Target, a DUF3253 domain-containing protein from Flavobacteriales (possibly one domain of it): MKNISTTIMKFAESRGLEKTFCPSEVARELFPETWRKEMERVRLEADKLVKAKKIEVVQKGVVQSKLPSQLTGPIRLRISHN
Starting binder, a nanobody, numbered sequentially along the chain: EVQLVESGGGLVQAGGSLRLSCAASGSTSDIFLMRWYRQAPGKQRELVASIFSNGGTGYVDSVKGRFTISRDNAENTLYLQMNSLKPEDTAVYYCWDLVLTDNVDDYWGQGTQVTVSS

Co-folded model of the target and the binder:
């Protein structure tokens, strides 16, 4: 079954250790017709991965201490370096 | 459940080479990302090298050109070829795997000592 968390990790793999990706890329892959409606859900799943230190969230070029669902405006994700 | 066992560590003179291995056992079919970390005495554990399931790799600057990470998916074994070793490479080296199932879980090995003498 398609899974938001594993899809986030597959996008992270495709970008490698340094590049970021937008959560909307995950939403568009999984929910092409309704992706805007799914964005909050994607951010909530990304929260779990940030808490588990598997990914980090970047906003305006800076790694954030807040969770993806707690941030407003555009964010990006990447594989955690820790 | 995945168990990781490192081997291949030891004592080597500066300029020498070692090859580390990490054998994975258990539920290994969903191993996604594998890494080597190291921890020198009195220092925090640091990333050394990463390899993704698609073969993509990354290295920290201090080991680029000297270390090569590789994996054998059929054997579920991770390798680190370490050439041109320096005393500052002395550390316990740890294997780490990320597993994707319905969950995202990670596993650590117990570590293998590498000592590089001058």
């Amino acid at each position: 079954m398609k899974n938001i968390s594993t899809t986030i990790m597959k996008f992270a793999e495709s970008r490698g250790l340094e590049k970021t990706f937008c959560p909307s890329e995950v939403a568009r892959e999984l929910f092409p017709e309704t992706w805007r409606k799914e964005m909050e859900r994607v951010r909530l799943e990304a929260d779990k991965l940030v808490k588990a230190k598997k990914i980090e969230v970047v906003q305006k070029g800076v790694v954030q201490s807040k969770l993806p669902s707690q941030l407003t405006g555009p964010i990006r994700l990447r594989i955690s370096h820790n | 459940e995945v168990q990781l066992v490192e081997s291949g560590g030891g004592l080597v003179q500066a300029g020498g080479s070692l090859r580390l291995s990490c054998a994975a056992s258990g539920s290994t079919s969903d191993i996604f990302l594998m890494r080597w970390y190291r921890q020198a005495p009195g220092k925090q554990r640091e990333l050394v090298a990463s390899i993704f399931s698609n073969g993509g790799t990354g290295y920290v600057d201090s080991v680029k050109g000297r270390f090569t990470i590789s994996r054998d998916n059929a054997e579920n074994t991770l390798y680190l070829q370490m050439n041109s070793l320096k005393p500052e490479d002395t550390a316990v080296y740890y294997c780490w795997d990320l597993v994707l199932t319905d969950n995202v879980d990670d596993y650590w090995g117990q570590g293998t000592q590498v000592t590089v003498s001058s």

None of the structures or effects described here has been measured in an experiment; all are computed predictions.

How does L33M/N54D, one replacement in CDR1 and one in CDR2, change affinity for the target?

Prediction: It probably lowers it. In the starting design, L33 packs against the target's I79, while N54 rests on the target's E13 and hydrogen-bonds to it through its backbone. With both replacements the model no longer places either residue with confidence. Aspartate would bring a negative charge close to the negative E13, which may contribute, but the pair cannot be separated. The starting design remains the running best.

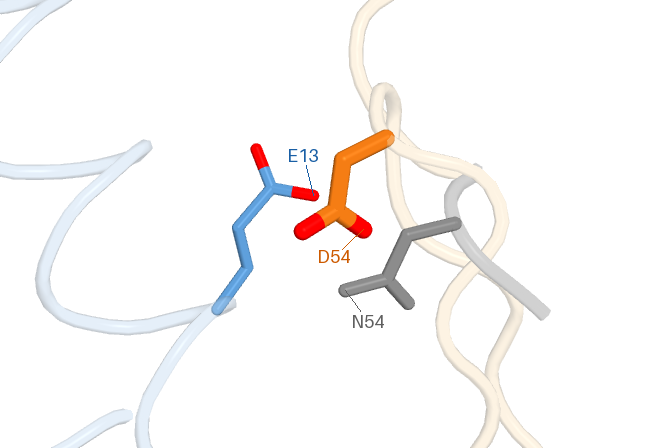
Close-up of N54D, with the old side chain in gray, the new one in orange and the target's E13 in blue. Dashes in these pictures mark polar contacts in a single prediction; some don't hold up in repeat predictions, and the text doesn't count them.

Tell me whether N103S, in CDR3, leaves the binder binding the target better or worse than the running best.

Prediction: Better. N103 has no steady contact with the target, and S103 only grazes the target's T6. Elsewhere, the backbone hydrogen bond from the binder's S53 to the target's E13 disappears from the model. Nothing in these contacts accounts for the gain. N103S is carried forward.

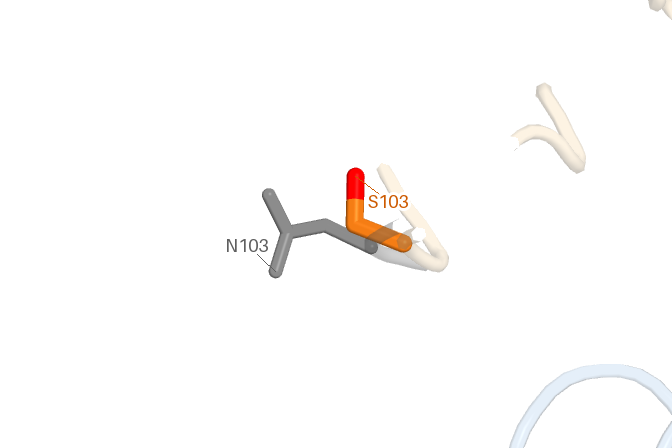
Close-up of N103S, where no target residue is close enough to be drawn.

Could you kindly advise me whether L33M/V104S, pairing a CDR1 replacement with a CDR3 one, weakens or strengthens the grip of this binder on the target?

Prediction: It weakens it, by a large margin. L33 packs on the target's I79, and V104 packs on the target's S5, M9, L49 and K54. Neither new residue is placed confidently. Serine is smaller and more polar than valine, so it probably covers the greasy M9 and L49 less well, though L33M may share the blame. Neither replacement is kept.

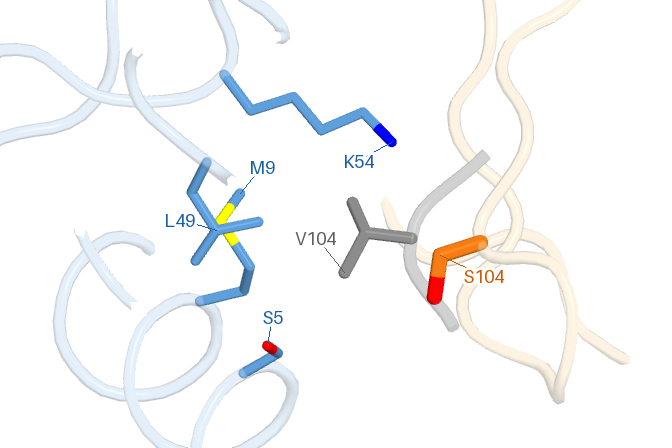
Close-up of V104S, with the target's S5, M9, L49 and K54 drawn.

How does F32V, in CDR1, change affinity for the target?

Prediction: It probably raises it, and by a lot. F32 packs on the target's M9, K10 and E13, whereas V32 keeps only E13. Around it, S53 regains its backbone hydrogen bond to E13 and V104 reaches T6, but S50 loses its packing on L17 and N54 its contacts with E13. The tally is mixed and does not explain so large a gain; it suggests only that the bulk of phenylalanine is not needed here. F32V joins N103S in the running best.

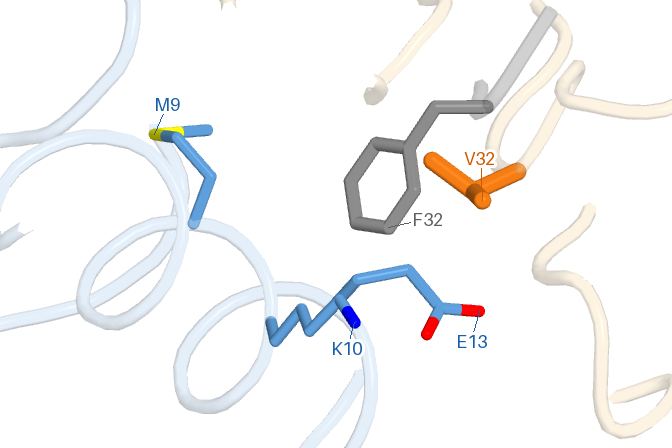
Close-up of F32V, with the target's M9, K10 and E13 drawn.

Tell me whether L100T/V104S, two replacements in CDR3, leaves the binder binding the target better or worse than the running best.

Prediction: Worse, and far so. L100 packs on the target's M9 and K10, and V104 on its S5, T6, M9 and L49. Both replacements are left without a reliable position in the model. Each swaps a hydrophobic side chain for a more polar one, which probably suits the surface around M9 poorly. How the loss divides between them is unclear, and the running best is unchanged.

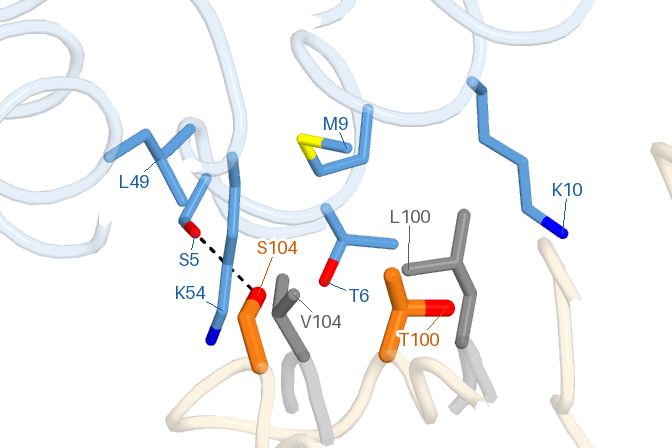
Close-up of L100T/V104S, with the target's S5, T6, M9, K10, L49 and K54 drawn.

Could you kindly advise me whether S53V, in CDR2, weakens or strengthens the grip of this binder on the target?

Prediction: It weakens it. S53 hydrogen-bonds to the target's E13 through both its backbone and its side chain; V53 merely brushes that residue. Valine's side chain cannot form hydrogen bonds, so the likely cost is a polar partner for the charged E13. S53 stays.

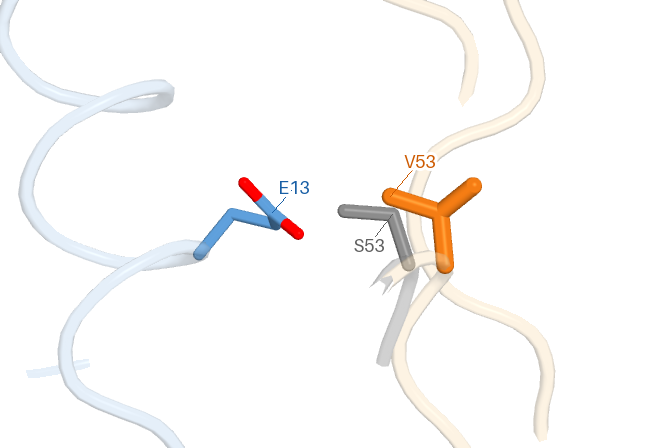
Close-up of S53V, with the target's E13 drawn.

How does V32L, in CDR1, change affinity for the target?

Prediction: It probably leaves it about unchanged. V32 packs on the target's E13, and L32 adds M9. The model also gains a salt bridge from the binder's D30 to the target's K10, packing of S50 on L17 and a backbone hydrogen bond from N54 to E13, while L47 loses its packing on H81. These extra contacts bring no predicted advantage, and V32 is retained.

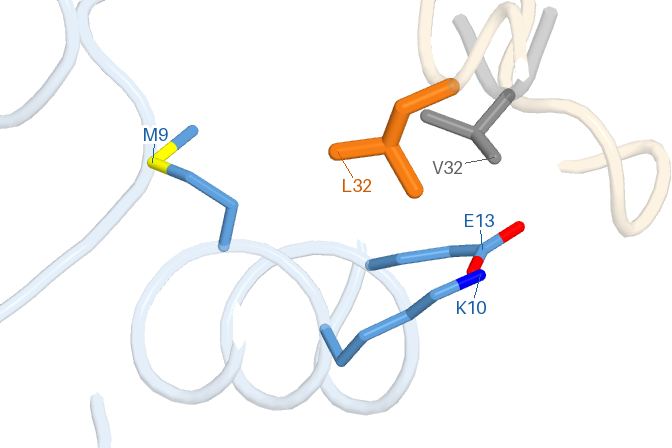
Close-up of V32L, with the target's M9, K10 and E13 drawn.

Tell me whether W96E, at the start of CDR3, leaves the binder binding the target better or worse than the running best.

Prediction: Much worse. W96 only skims the target's K54, and E96 has no dependable placement. A negative charge near a lysine might look favorable, yet the candidate falls sharply. So slight a contact cannot explain the drop; the large aromatic ring may matter within the binder itself, but that is a guess. W96 is kept.

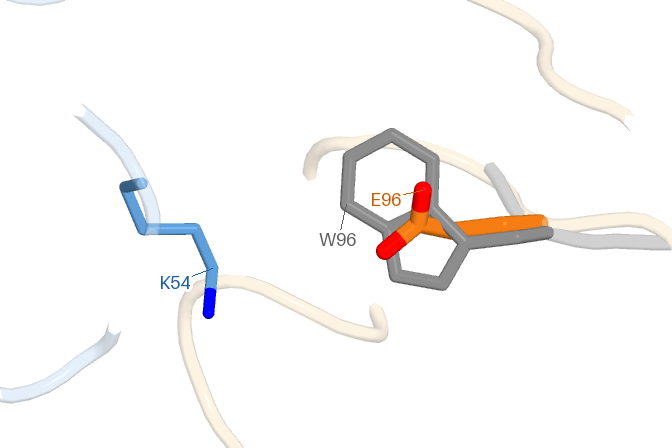
Close-up of W96E, the variant laid onto the earlier design's pose, with the target's K54 drawn.

Could you kindly advise me whether S50H/F52Y, both in CDR2, weakens or strengthens the grip of this binder on the target?

Prediction: It weakens it severely. S50 lightly touches the target's L17, while F52 packs on E13, G16, L17 and I79. Neither H50 nor Y52 settles into a trustworthy position. Histidine is bulkier than serine, and tyrosine adds a polar hydroxyl to a largely hydrophobic contact; either could hurt, and this candidate cannot say which. Both original residues remain.

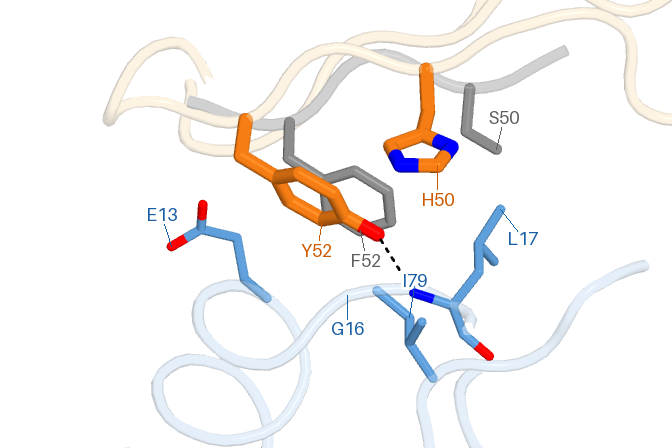
Close-up of S50H/F52Y, with the target's E13, G16, L17 and I79 drawn.

How does S53R, in CDR2, change affinity for the target?

Prediction: It probably makes little difference. S53's two hydrogen bonds to the target's E13 give way to a salt bridge between R53 and the same residue, and the binder's L100 gains packing on T6. Arginine's positive charge suits the negative E13, so one polar interaction plausibly stands in for the other. With no clear gain, S53 is kept.

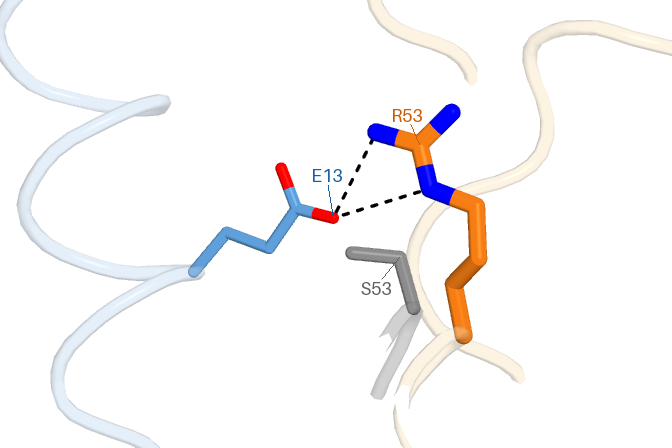
Close-up of S53R, with the target's E13 drawn.

Tell me whether V104G, in CDR3, leaves the binder binding the target better or worse than the running best.

Prediction: Far worse. V104 packs on the target's S5, T6, M9 and L49, and G104 is not modelled with confidence. Glycine has no side chain beyond a hydrogen, so that hydrophobic packing is probably lost. Here the replacement stands alone, so the fall belongs to position 104. V104 stays.

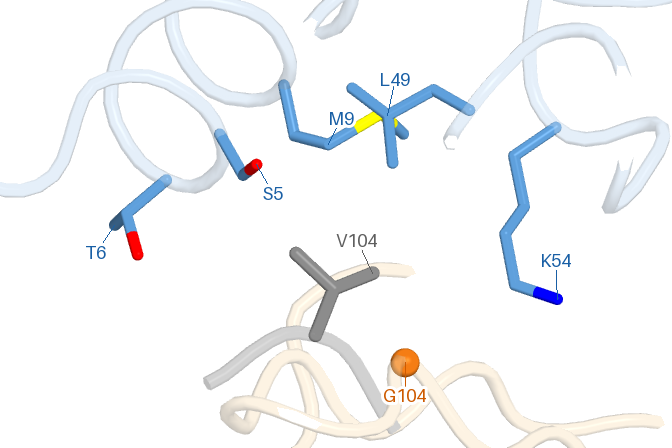
Close-up of V104G, with the target's S5, T6, M9, L49 and K54 drawn.

Could you kindly advise me whether D30G/V32H, both in CDR1, weakens or strengthens the grip of this binder on the target?

Prediction: It strengthens it. Neither D30 nor G30 has a steady contact with the target. V32 packs on the target's E13, while H32 touches it only lightly. Between them, I31 now packs on K10 and E13, though V104 loses S5. The new I31 packing may help, but the two replacements are not separated. Both are carried forward, alongside N103S.

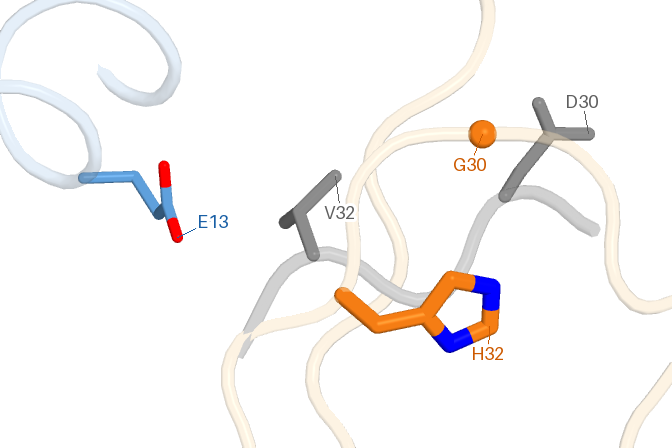
Close-up of D30G/V32H, with the target's E13 drawn.

How does F52L/D106S, joining a CDR2 replacement to a CDR3 one, change affinity for the target?

Prediction: It probably lowers it greatly. F52 packs on the target's E13, G16, L17 and I79; L52 keeps all but I79. D106 packs on the target's K54 and forms a salt bridge with it, whereas S106 hardly meets it. Serine has no charge to pair with lysine, a plausible part of the loss. New packing by S50 on L17 and V104 on K54 does not make up for it. The running best stands, and the two effects remain entangled.

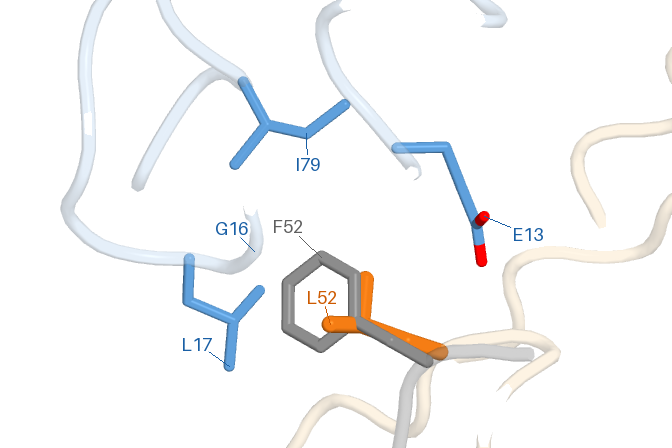
Close-up of F52L, with the target's E13, G16, L17 and I79 drawn.

Tell me whether V104L, in CDR3, leaves the binder binding the target better or worse than the running best.

Prediction: Worse. V104 now packs on the target's M9 alone, and L104 reaches S5, T6 and M9. T101 also gains a backbone hydrogen bond to T6, but D102 loses its own to N3, and D106 no longer packs on K54. The larger leucine may disturb its neighbors enough to outweigh its added reach. V104 is retained.

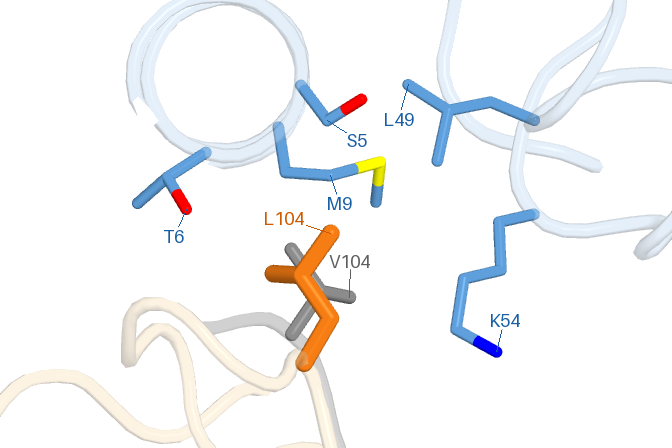
Close-up of V104L, with the target's S5, T6, M9, L49 and K54 drawn.

Could you kindly advise me whether R35W, in CDR1, weakens or strengthens the grip of this binder on the target?

Prediction: It weakens it drastically. R35's side chain hydrogen-bonds to the backbone of the target's S80, and W35 finds no convincing place in the model. Tryptophan is bulky and uncharged, so it is probably a poor substitute for arginine in this polar contact. R35 stays.

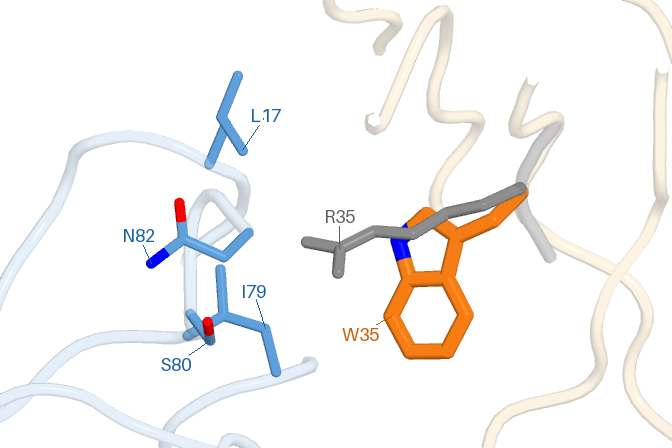
Close-up of R35W, the variant laid onto the earlier design's pose, with the target's L17, I79, S80 and N82 drawn.

How does S50E, in CDR2, change affinity for the target?

Prediction: It probably lowers it. S50 lightly touches the target's L17; E50 lightly touches H81 instead. A charged side chain is likely less at ease than a small serine beside the hydrophobic L17, though contacts this faint are thin evidence. S50 is kept.

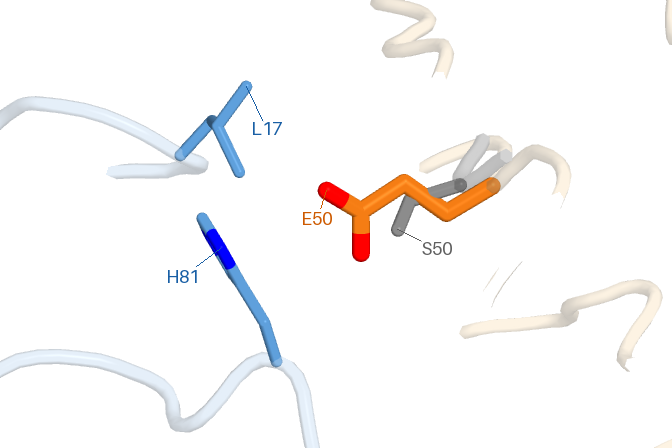
Close-up of S50E, with the target's L17 and H81 drawn.

Tell me whether S103L, in CDR3, leaves the binder binding the target better or worse than the running best.

Prediction: Neither; binding looks about equal. S103 and L103 both just graze the target's T6, so the extra hydrophobic bulk appears to find little to hold. S103 remains.

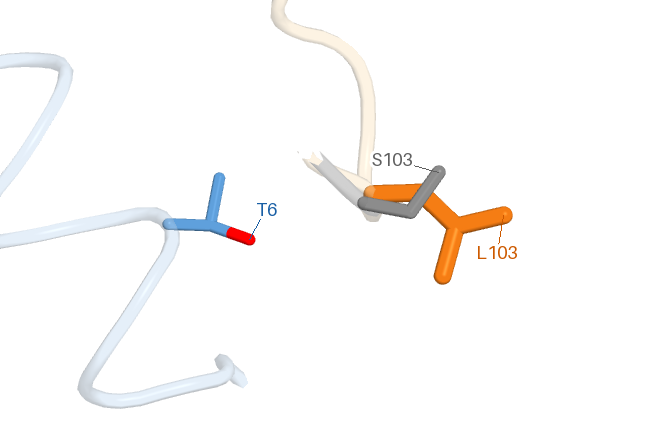
Close-up of S103L, with the target's T6 drawn.

Which design comes out on top?

Prediction: The one carrying D30G, F32H and N103S relative to the start, with predicted binding far better than the starting design's.
Final binder: EVQLVESGGGLVQAGGSLRLSCAASGSTSGIHLMRWYRQAPGKQRELVASIFSNGGTGYVDSVKGRFTISRDNAENTLYLQMNSLKPEDTAVYYCWDLVLTDSVDDYWGQGTQVTVSS

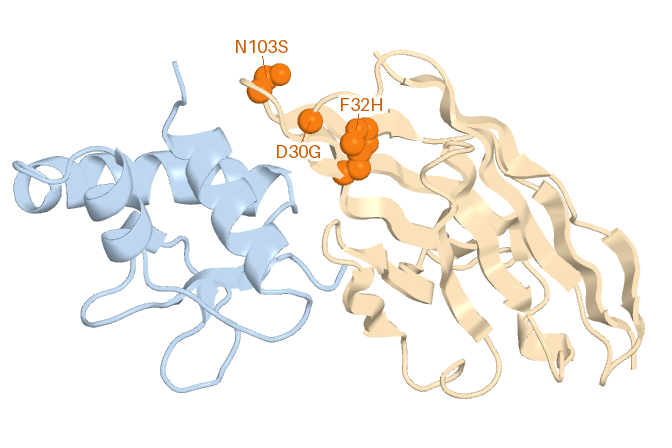
The whole final complex, with the target in pale blue, the binder in pale orange and the side chains that differ from the start as orange spheres.

What does this target want from a binder?

Prediction: The models favor a hydrophobic CDR3 contact with the target's M9, where V104 is the clearest case: glycine is far worse and leucine also loses ground, so a mid-sized side chain seems best. L100 probably helps there, though it is tested only together with V104S. In CDR2, position 53 needs a polar partner for the target's E13; serine and arginine serve about equally, and valine does not. Position 50 is best left small. F52 looks valuable against L17 and I79, and D106 against the positive K54, but both are changed only in company.

R35, which bonds to the backbone of S80, is worth keeping, as is W96, for reasons its contacts do not reveal. L33 on I79 and N54 beside E13 are also safer left alone, on weaker evidence. Position 32 does not need phenylalanine: valine and leucine look equal and better, and histidine does well alongside D30G. Position 103 prefers serine or leucine to asparagine. Above all, the predictions advise against shrinking V104, removing the polar group at 53 or placing a negative charge at 50.